Interviewer: What surface does this antibody Fv cover on its target, a SnoaL-like domain-containing protein from Alphaproteobacteria?

Target: MVRFLDAWARKSVEDIISMVTDDVVLESAFGPDSHGKRFVGKKAFAEGTVRFFDVLKDMSSKDRTYAIMGDKGFTEATRTYTDAAGKRVTVRVCDIFDFRDGKVSSKRAYIKQLTAE

Starting design: VH: EVQLQESGPSLVKPSQTLSLTCSVTGDSLDFKLSSWIRKFPGNKLEYMGYILADDIYFYHPSLKSRISITRDTSKNQYYLQLNSVTTEDTATYYCARRSLKYWGQGTSVTVSS VL: DIVLTQSPATLSVTPGDSVSLSCRASQSINKLLHWYQQKSHESPRLLIKYTSESMSGIPSRFSGSGSGTDFTLSINSVETEDFGMYFCQQSQDRPYTFGGGTKLEIK

The predicted pose of the binder on its target:
Amino acid sequence: MVRFLDAWARKSVEDIISMVTDDVVLESAFGPDSHGKRFVGKKAFAEGTVRFFDVLKDMSSKDRTYAIMGDKGFTEATRTYTDAAGKRVTVRVCDIFDFRDGKVSSKRAYIKQLTAE
Amino acid sequence: EVQLQESGPSLVKPSQTLSLTCSVTGDSLDFKLSSWIRKFPGNKLEYMGYILADDIYFYHPSLKSRISITRDTSKNQYYLQLNSVTTEDTATYYCARRSLKYWGQGTSVTVSS
Amino acid sequence: DIVLTQSPATLSVTPGDSVSLSCRASQSINKLLHWYQQKSHESPRLLIKYTSESMSGIPSRFSGSGSGTDFTLSINSVETEDFGMYFCQQSQDRPYTFGGGTKLEIK
């Protein structure tokens, strides 16, 4: 998990993909379904990861905490990025991981929703 | 051992299309960045773009209307196509892979009438 | 685009000297800065990735440091084989960009 989080911080799609199972599942924080948009398999996972970095310009994270419990892990952080309109956004995020055979088998992303009062 | 070799023309006329091939041995194309970089006279380097899969690629915005990066996994090759070249496209072109860990020899391309 | 400014443009030294090459970014690139060496008539060679992680086979006299906008490549006791061009490159945001280079030459 630590190497996987490091690969994300490095924005290294190659390293990220090397650490996932062939049947990996990514669930984005956004999408049309209750679980967000789902990407299944390495190719779809790679596509979702690249699009994530495309959407979140100047993305960085701080105050990251994490825990690993058997075949599950999770992380929380404060993410700052530039949205499509050029606006700087700061939001709390959470990801839940499943592991199998030392690799990530799923990543489920959650994000605090910013609303007007 | 990973090896990359560029091939293609050394001279191209203005307004024509530059087409280059990178032949890859010792490594698979799947889910590894396959990039094109060029070095202009005066030692300026430009990251032109990459391909990760047939539908997952990136092109430098200044080249977006003219560039195509494609691949053929059965031949273990990937390609650069640059349309409508001008003398400003004269450069040494490199293929590079694995986040620029591996580089080809480079191929010098002159755009001249 | 993120602009990387390398200084000095040329650094003339005698073998045995220790030197530092500077790379400055126009905005924060965290630690996503990489260093390349290019000798005459050769392809670029990746020396150091992610600011300070030396690639396999790179002599220990090369080291990198920095964060944010200010980065340094250090060469302790320059050897004759070290002369050539040095480039920095950022991978924080696309398009990825290179610095203008520093030429390390014999005095």
């Amino acid at each position: 998990m630590v190497r996987f989080l490091d690969a994300w911080a490095r924005k290294s799609v190659e390293d990220i993909i090397s650490m996932v199972t062939d049947d990996v599942v990514l669930e984005s924080a956004f999408g049309p379904d209750s679980h967000g948009k789902r990407f299944v398999g390495k190719k779809a996972f790679a596509e979702g990861t690249v699009r994530f970095f495309d959407v979140l310009k100047d993305m960085s994270s701080k105050d990251r905490t994490y825990a690993i419990m058997g075949d599950k892990g999770f992380t929380e952080a404060t993410r700052t990025y530039t949205d499509a309109a050029g606006k700087r956004v700061t939001v709390r995020v959470c990801d839940i991981f499943d592991f199998r055979d030392g690799k990530v088998s799923s990543k489920r992303a959650y994000i605090k929703q910013l609303t007007a009062e | 051992e990973v090896q990359l070799q560029e091939s293609g023309p050394s001279l191209v006329k203005p307004s024509q299309t530059l087409s280059l091939t990178c032949s890859v041995t010792g490594d698979s194309l799947d889910f590894k960045l396959s990039s094109w970089i060029r070095k202009f006279p005066g030692n300026k380097l430009e990251y032109m773009g990459y391909i990760l899969a047939d539908d997952i690629y990136f092109y430098h915005p200044s080249l977006k209307s003219r560039i195509s990066i494609t691949r053929d996994t059965s031949k273990n090759q990937y390609y650069l196509q640059l349309n409508s070249v001008t003398t400003e496209d004269t450069a040494t072109y490199y293929c590079a892979r694995r986040s620029l860990k591996y580089w080809g020899q480079g191929t010098s391309v002159t755009v001249s009438s | 685009d993120i602009v990387l400014t390398q200084s000095p443009a040329t650094l003339s030294v005698t073998p045995g000297d220790s030197v530092s090459l500077s790379c400055r970014a126009s905005q924060s690139i965290n630690k996503l800065l990489h260093w390349y060496q290019q000798k005459s008539h050769e392809s670029p060679r990746l020396l150091i990735k992610y600011t300070s992680e030396s690639m396999s086979g790179i002599p220990s006299r090369f080291s990198g440091s920095g964060s944010g906008t200010d980065f340094t490549l250090s060469i302790n006791s320059v050897e004759t084989e070290d002369f050539g061009m040095y480039f920095c490159q950022q991978s924080q945001d696309r398009p990825y960009t290179f610095g203008g280079g520093t030429k390390l030459e014999i005095k």

Designer: Two helical stretches and nearby loops, rich in charged residues. With each chain numbered sequentially, the heavy chain meets target E14, I17 and the helix around K43, while the light chain reaches target R10, K11, D54 and the loop from K57 to M59. Every structure and verdict on binding here comes from computation, not experiment.

Interviewer: Light L32 in CDR-L1 rests against target R10 and K11. Light Q92 in CDR-L3 hydrogen-bonds to target K11 and the M59 backbone. Would L32Y with Q92W be a predicted gain or loss?

Designer: A large loss. No reliable bound arrangement emerges. Two bulky rings may crowd this spot, though neither can be blamed alone.

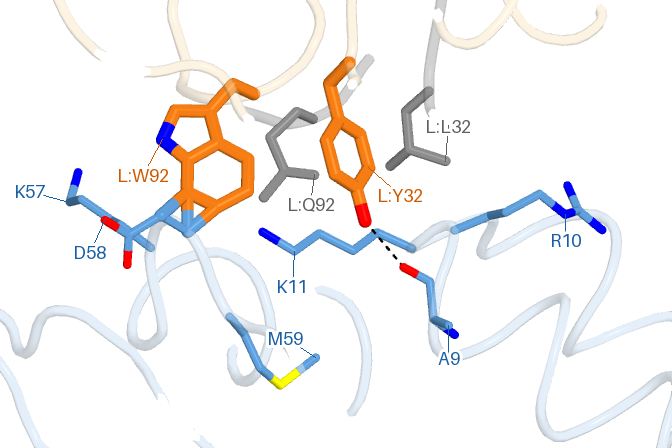
Light L32Y and Q92W near target R10, K11 and M59, with old side chains gray, new ones orange and target residues blue. These views use one predicted model apiece and draw its polar contacts as dashes; the text counts only contacts that most of the models share.

Interviewer: In CDR-H2, heavy D55 pairs with target K43 but lies near E47, and heavy I56 contacts target A46 and E47. Light D93 pairs with target K11 and bonds to the D58 backbone, close to that residue's negative charge. What is expected of heavy D55E and I56V with light D93N?

Designer: Probably improved binding, and this variant becomes the parent. Heavy E55 leans on target K43, and heavy V56 keeps the old contacts. Light N93 gives up the salt bridge but adds a hydrogen bond to target D58. Relief of like-charge repulsion plausibly helps, though the three substitutions share the credit.

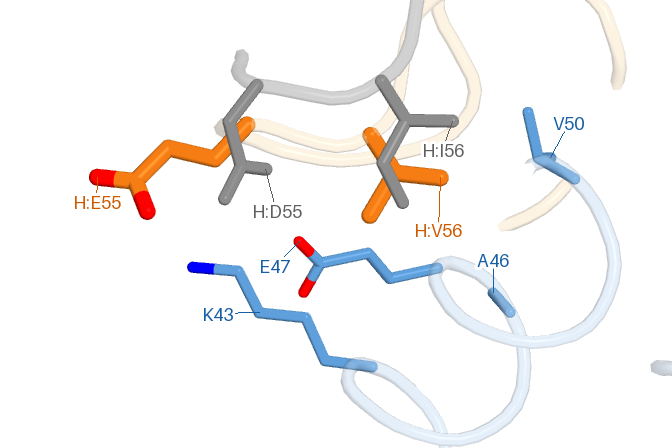
Heavy I56V and D55E beside target K43, A46 and E47.

Interviewer: Heavy V56 touches target A46 and E47. Light R94 forms a salt bridge with target D54 and hydrogen bonds with V50 and K57. Does predicted binding survive heavy V56L and light R94H?

Designer: No, it weakens. The leucine also reaches target V50, but the histidine keeps only a hydrogen bond to target D54. Those lost links may outweigh the added packing.

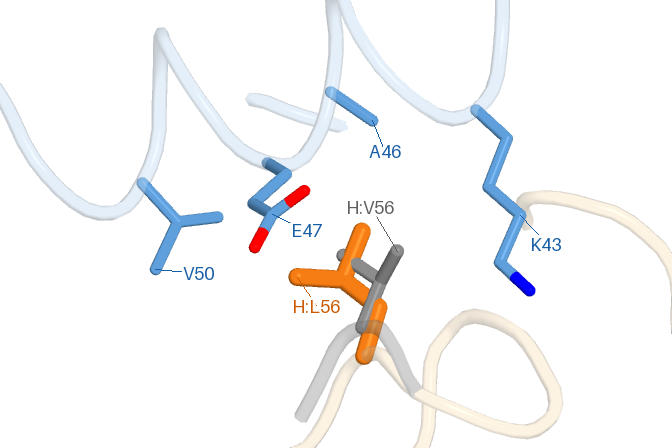
Heavy V56L beside target A46, E47 and V50.

Interviewer: Light I29 in CDR-L1 has no lasting target contact. Would I29V be a modelled gain or loss?

Designer: Neither one, so the parent stays. Valine makes no lasting contact either, which likely explains the indifference.

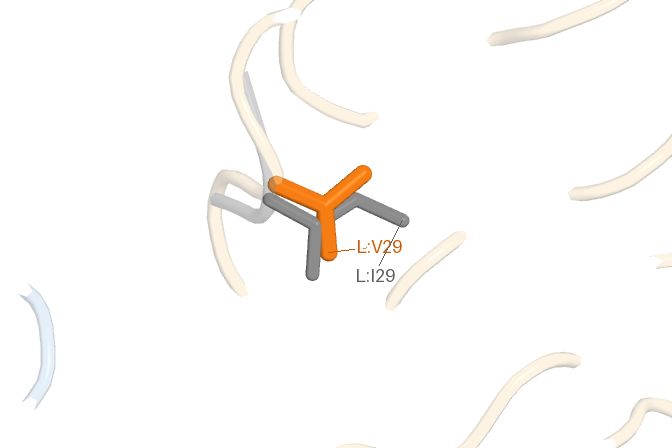
Light I29V, with no target residue close enough to draw.

Interviewer: Heavy F31 in CDR-H1 lies against target I17, K42, K43 and A46. Light Y50 in CDR-L2 rests on target R10, and light N93 bonds to target D58. What is expected of heavy F31D with light Y50D and N93R?

Designer: Probably much diminished binding. The model finds no dependable pose. Trading two aromatic packing surfaces for charges may be costly, but the three effects cannot be separated.

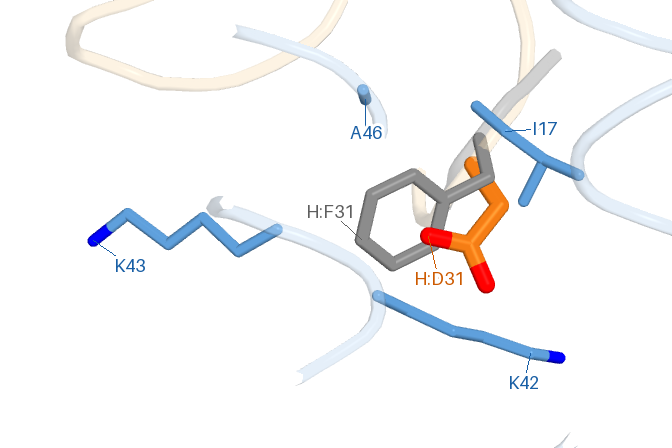
Heavy F31D among target I17, K42, K43 and A46.

Interviewer: Light N30 in CDR-L1 only grazes target M59 and S60. Does predicted binding survive N30Q?

Designer: Yes, and it improves, giving a new parent. Glutamine hydrogen-bonds to the target M59 backbone and contacts S60, apparently because one extra methylene brings the amide within reach. The gain comes even though light R94 loses its salt bridge.

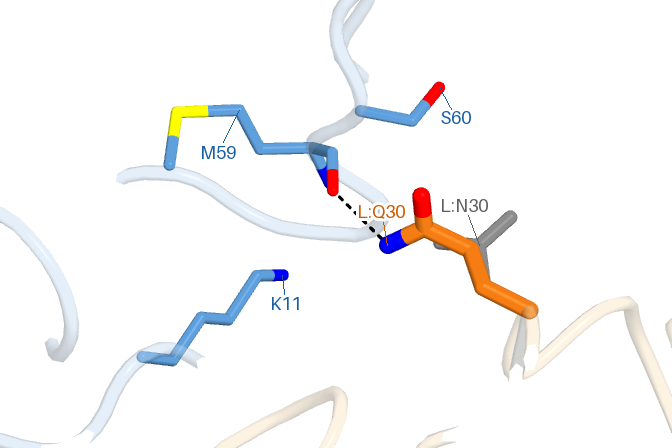
Light N30Q near target M59 and S60.

Interviewer: Heavy L52 in CDR-H2 skims both target helices, light Q30 holds target M59 and S60, and light R94 bonds through its backbone to target K57. Would heavy L52Y with light Q30T and R94W be a predicted gain or loss?

Designer: A loss. The tyrosine packs against target V13, A46, E47 and V50, and the tryptophan against target D54. However, the threonine loses its hold, and heavy L33 and S99 lose hydrogen bonds to target E14. Added bulk seems not to repay those bonds.

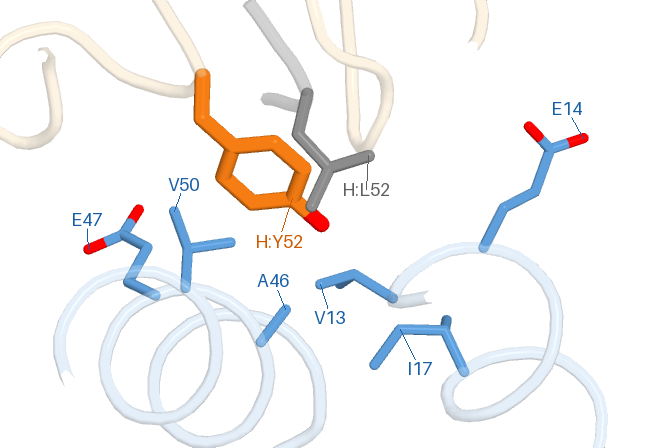
Heavy L52Y among target V13, A46, E47 and V50.

Interviewer: Light L32 contacts target R10 and K11, and light Y50 contacts R10 too. What is expected of L32V with Y50F?

Designer: Probably much diminished binding. Both still touch target R10, but valine misses K11, and light Q92 loses its backbone bond to that lysine. The shorter side chain may be responsible, though the missing hydroxyl could contribute.

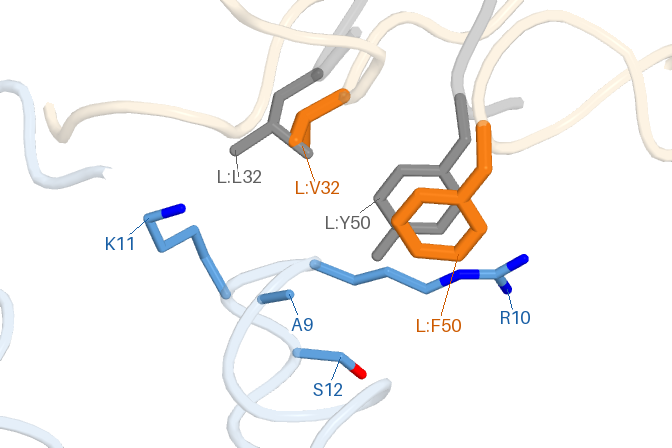
Light L32V and Y50F near target R10 and K11.

Interviewer: Light N93 touches target K57 and hydrogen-bonds to D58. Does predicted binding survive N93M?

Designer: No, it weakens. Methionine touches both residues but cannot replace the amide's hydrogen bonds, the likely cost. Salt bridges gained elsewhere do not rescue it.

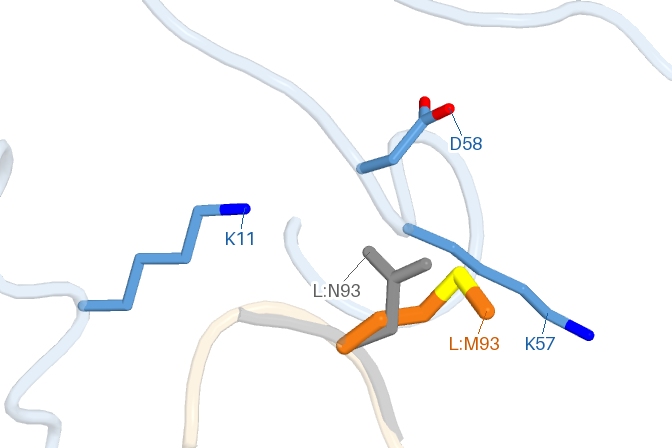
Light N93M beside target K57 and D58.

Interviewer: Light Q30 holds target M59 and S60, while light L32 covers target R10 and K11. Would Q30G with L32G be a modelled gain or loss?

Designer: A large loss. Neither glycine keeps a stable contact, and light Q92 loses hydrogen bonds to target K11 and M59. These CDR-L1 side chains may support their CDR-L3 neighbor as well as touch the target.

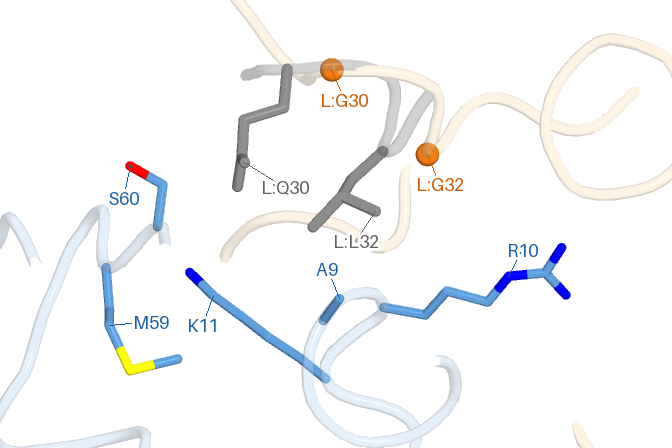
Light Q30G and L32G near target R10, K11, M59 and S60.

Interviewer: Heavy F58 in CDR-H2 lies against target D54, and light R94 has its backbone bond to target K57. What is expected of heavy F58S with light R94M?

Designer: Probably improved binding, and both carry forward. Serine hydrogen-bonds to target D54, plausibly suiting a carboxylate better than a phenyl ring does. Methionine keeps the backbone bond, and heavy R98 gains a salt bridge to target E14. Neither substitution can claim the gain alone.

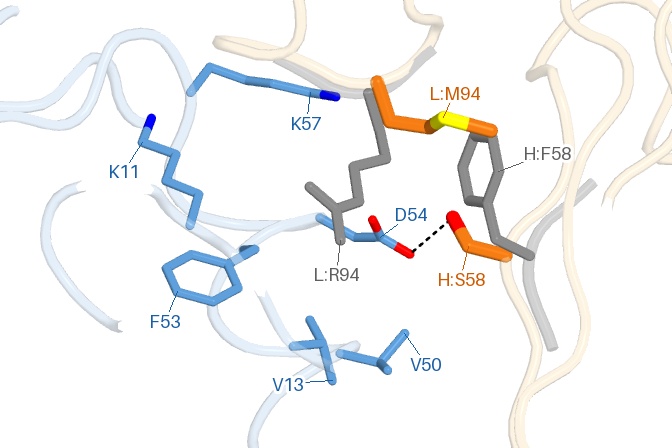
Light R94M and heavy F58S near target D54 and K57.

Interviewer: Light L32 still sits against target R10 and K11. Does predicted binding survive L32N?

Designer: No, it weakens sharply. Asparagine touches only target R10, and light Q92 loses a hydrogen bond to target K11 and its packing on D58. Leucine probably fits the hydrocarbon stems of those basic residues better than a polar amide does.

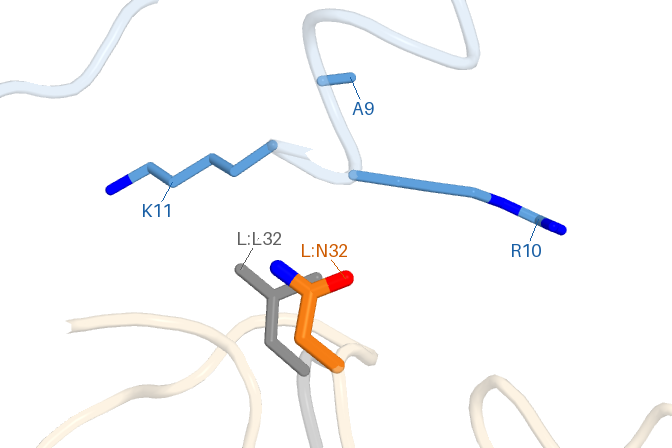
Light L32N beside target R10 and K11.

Interviewer: In CDR-H2, heavy Y50 touches target V50, heavy L52 touches target V13, and heavy S58 bonds to target D54. Would Y50A, L52I and S58K be a predicted gain or loss?

Designer: Neither one, and the parent stays. Isoleucine keeps its contact, alanine has none that lasts, and lysine only brushes target V50. These positions may be tolerant, or heavy S99's renewed bonds to target E14 may compensate.

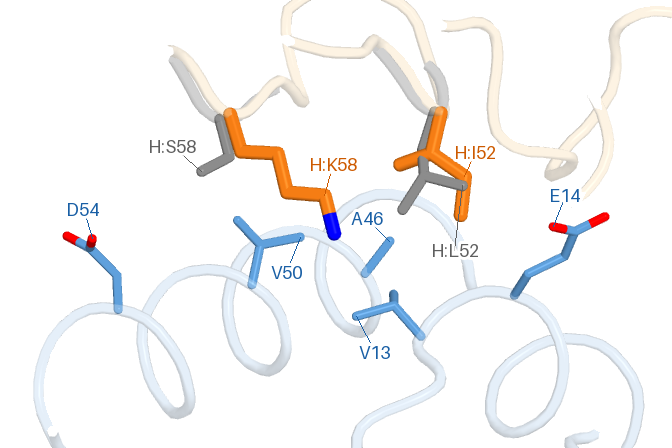
Heavy L52I and S58K near target V13, V50 and D54.

Interviewer: Light L32 contacts target R10 and K11, and light Q92 links target K11, D58 and M59. What is expected of L32S with Q92Y?

Designer: Probably much diminished binding. Serine hardly reaches target R10, tyrosine merely rests on K11, and light Q30 lets go of target M59 and S60. The local hydrogen-bond network appears to unravel.

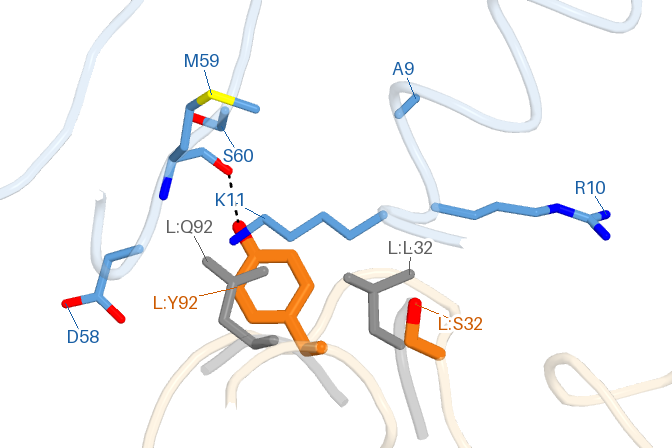
Light Q92Y and L32S near target R10, K11, D58 and M59.

Interviewer: Heavy F31 spans target I17, K42, K43 and A46, and light Q92 bonds to target K11 and M59. Does predicted binding survive heavy F31N with light Q92L?

Designer: No, it weakens greatly. Asparagine retains only target I17. Leucine keeps the backbone bond to target K11 and touches D58, but lacks the amide's hydrogen bonds. Either loss could account for the drop.

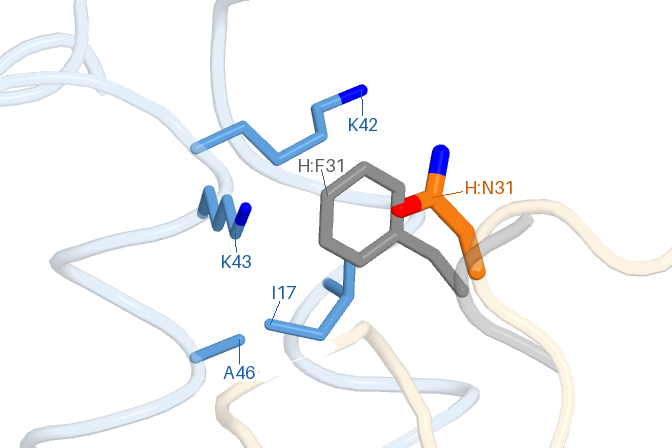
Heavy F31N among target I17, K42, K43 and A46.

Interviewer: Heavy L33 in CDR-H1 bonds through its backbone to target E14, heavy R98 in CDR-H3 pairs with that glutamate, and light N93 bonds to target D58. Would heavy L33F and R98F with light N93G be a modelled gain or loss?

Designer: A large loss. Both rings press on target E14, the salt bridge disappears, and glycine loses the bonds to target D58. Depriving two carboxylates of polar partners is a plausible cause.

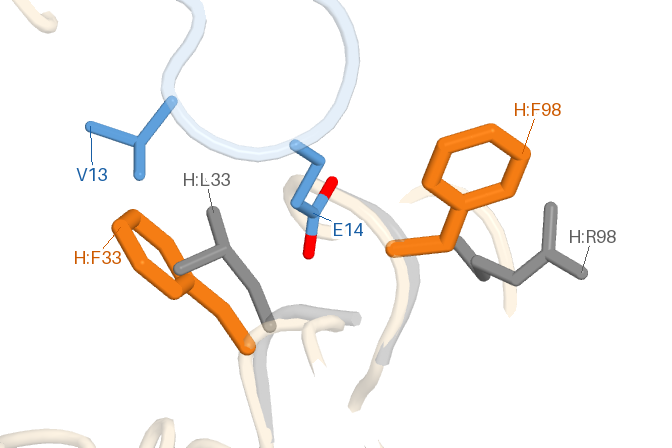
Heavy L33F and R98F beside target V13 and E14.

Interviewer: Heavy D54 in CDR-H2 has a backbone bond to target K43, light Y50 rests on target R10, and light N93 engages target K57 and D58. What is expected of heavy D54Y with light Y50W and N93H?

Designer: Probably much diminished binding. Tyrosine packs on target K43, tryptophan on R10 and S12, and histidine still bonds to D58. But the heavy D54 and light N93 bonds involving backbone vanish, as does the salt bridge heavy E55 now makes with target K43. Extra packing apparently cannot replace them.

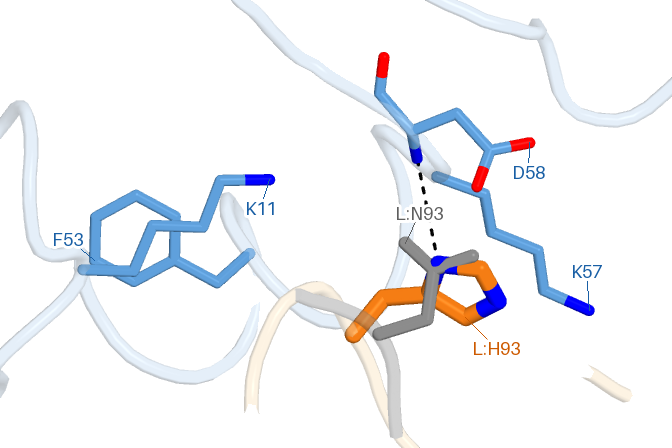
Light N93H near target K57 and D58.

Interviewer: Light L32 lies along target R10 and K11. Does predicted binding survive L32V by itself?

Designer: No, it weakens. Valine only grazes target A9 and R10, and light Q92 loses its backbone bond to target K11. Greasiness alone seems insufficient without leucine's reach.

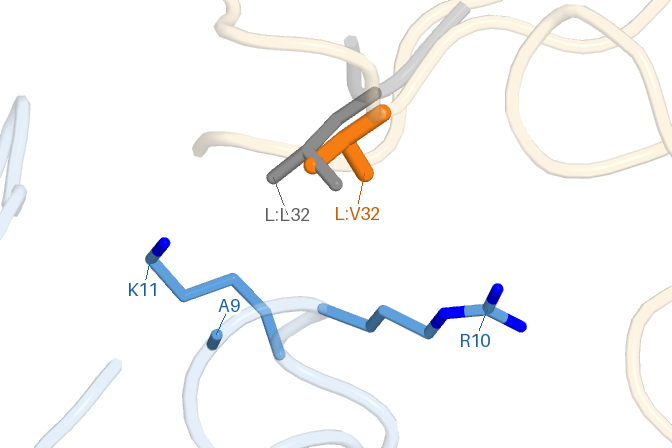
Light L32V near target A9, R10 and K11.

Interviewer: Which design is best overall?

Designer: The one carrying heavy D55E, I56V and F58S with light N30Q, D93N and R94M. It is predicted to bind far better than the start, with a confidently modelled interface.

Final design: VH: EVQLQESGPSLVKPSQTLSLTCSVTGDSLDFKLSSWIRKFPGNKLEYMGYILADEVYSYHPSLKSRISITRDTSKNQYYLQLNSVTTEDTATYYCARRSLKYWGQGTSVTVSS VL: DIVLTQSPATLSVTPGDSVSLSCRASQSIQKLLHWYQQKSHESPRLLIKYTSESMSGIPSRFSGSGSGTDFTLSINSVETEDFGMYFCQQSQNMPYTFGGGTKLEIK

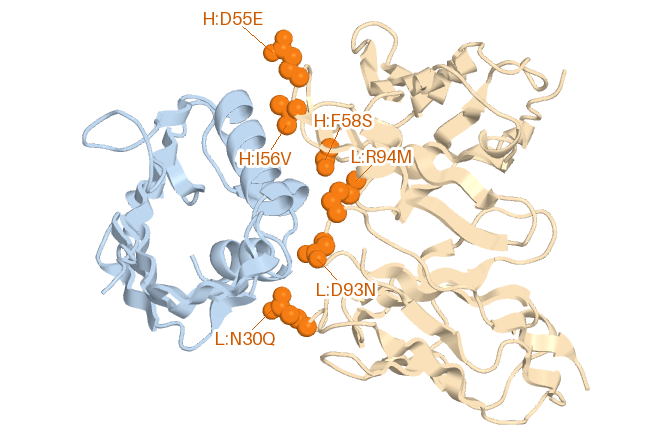
The whole final complex, with the target pale blue, the binder pale orange and side chains that differ from the start as orange spheres.

Interviewer: What does this target want from a binder?

Designer: The predictions most clearly favor leucine at light 32 against target R10 and K11, glutamine at light 30 reaching the target M59 backbone, and asparagine at light 93 bonding to target D58. Each is backed by a lone substitution. Evidence from combined substitutions also favors glutamine at light 92, phenylalanine at heavy 31 across the two helices, and polar partners for target E14 and K43. Light 29 accepts valine, and heavy 50, 52 and 58 appear more forgiving.

The predictions argue against shortening light L32 or making it polar, and against trading hydrogen bonds for hydrophobic bulk. An acidic side chain beside target D58 also looks best avoided, though that evidence is less direct.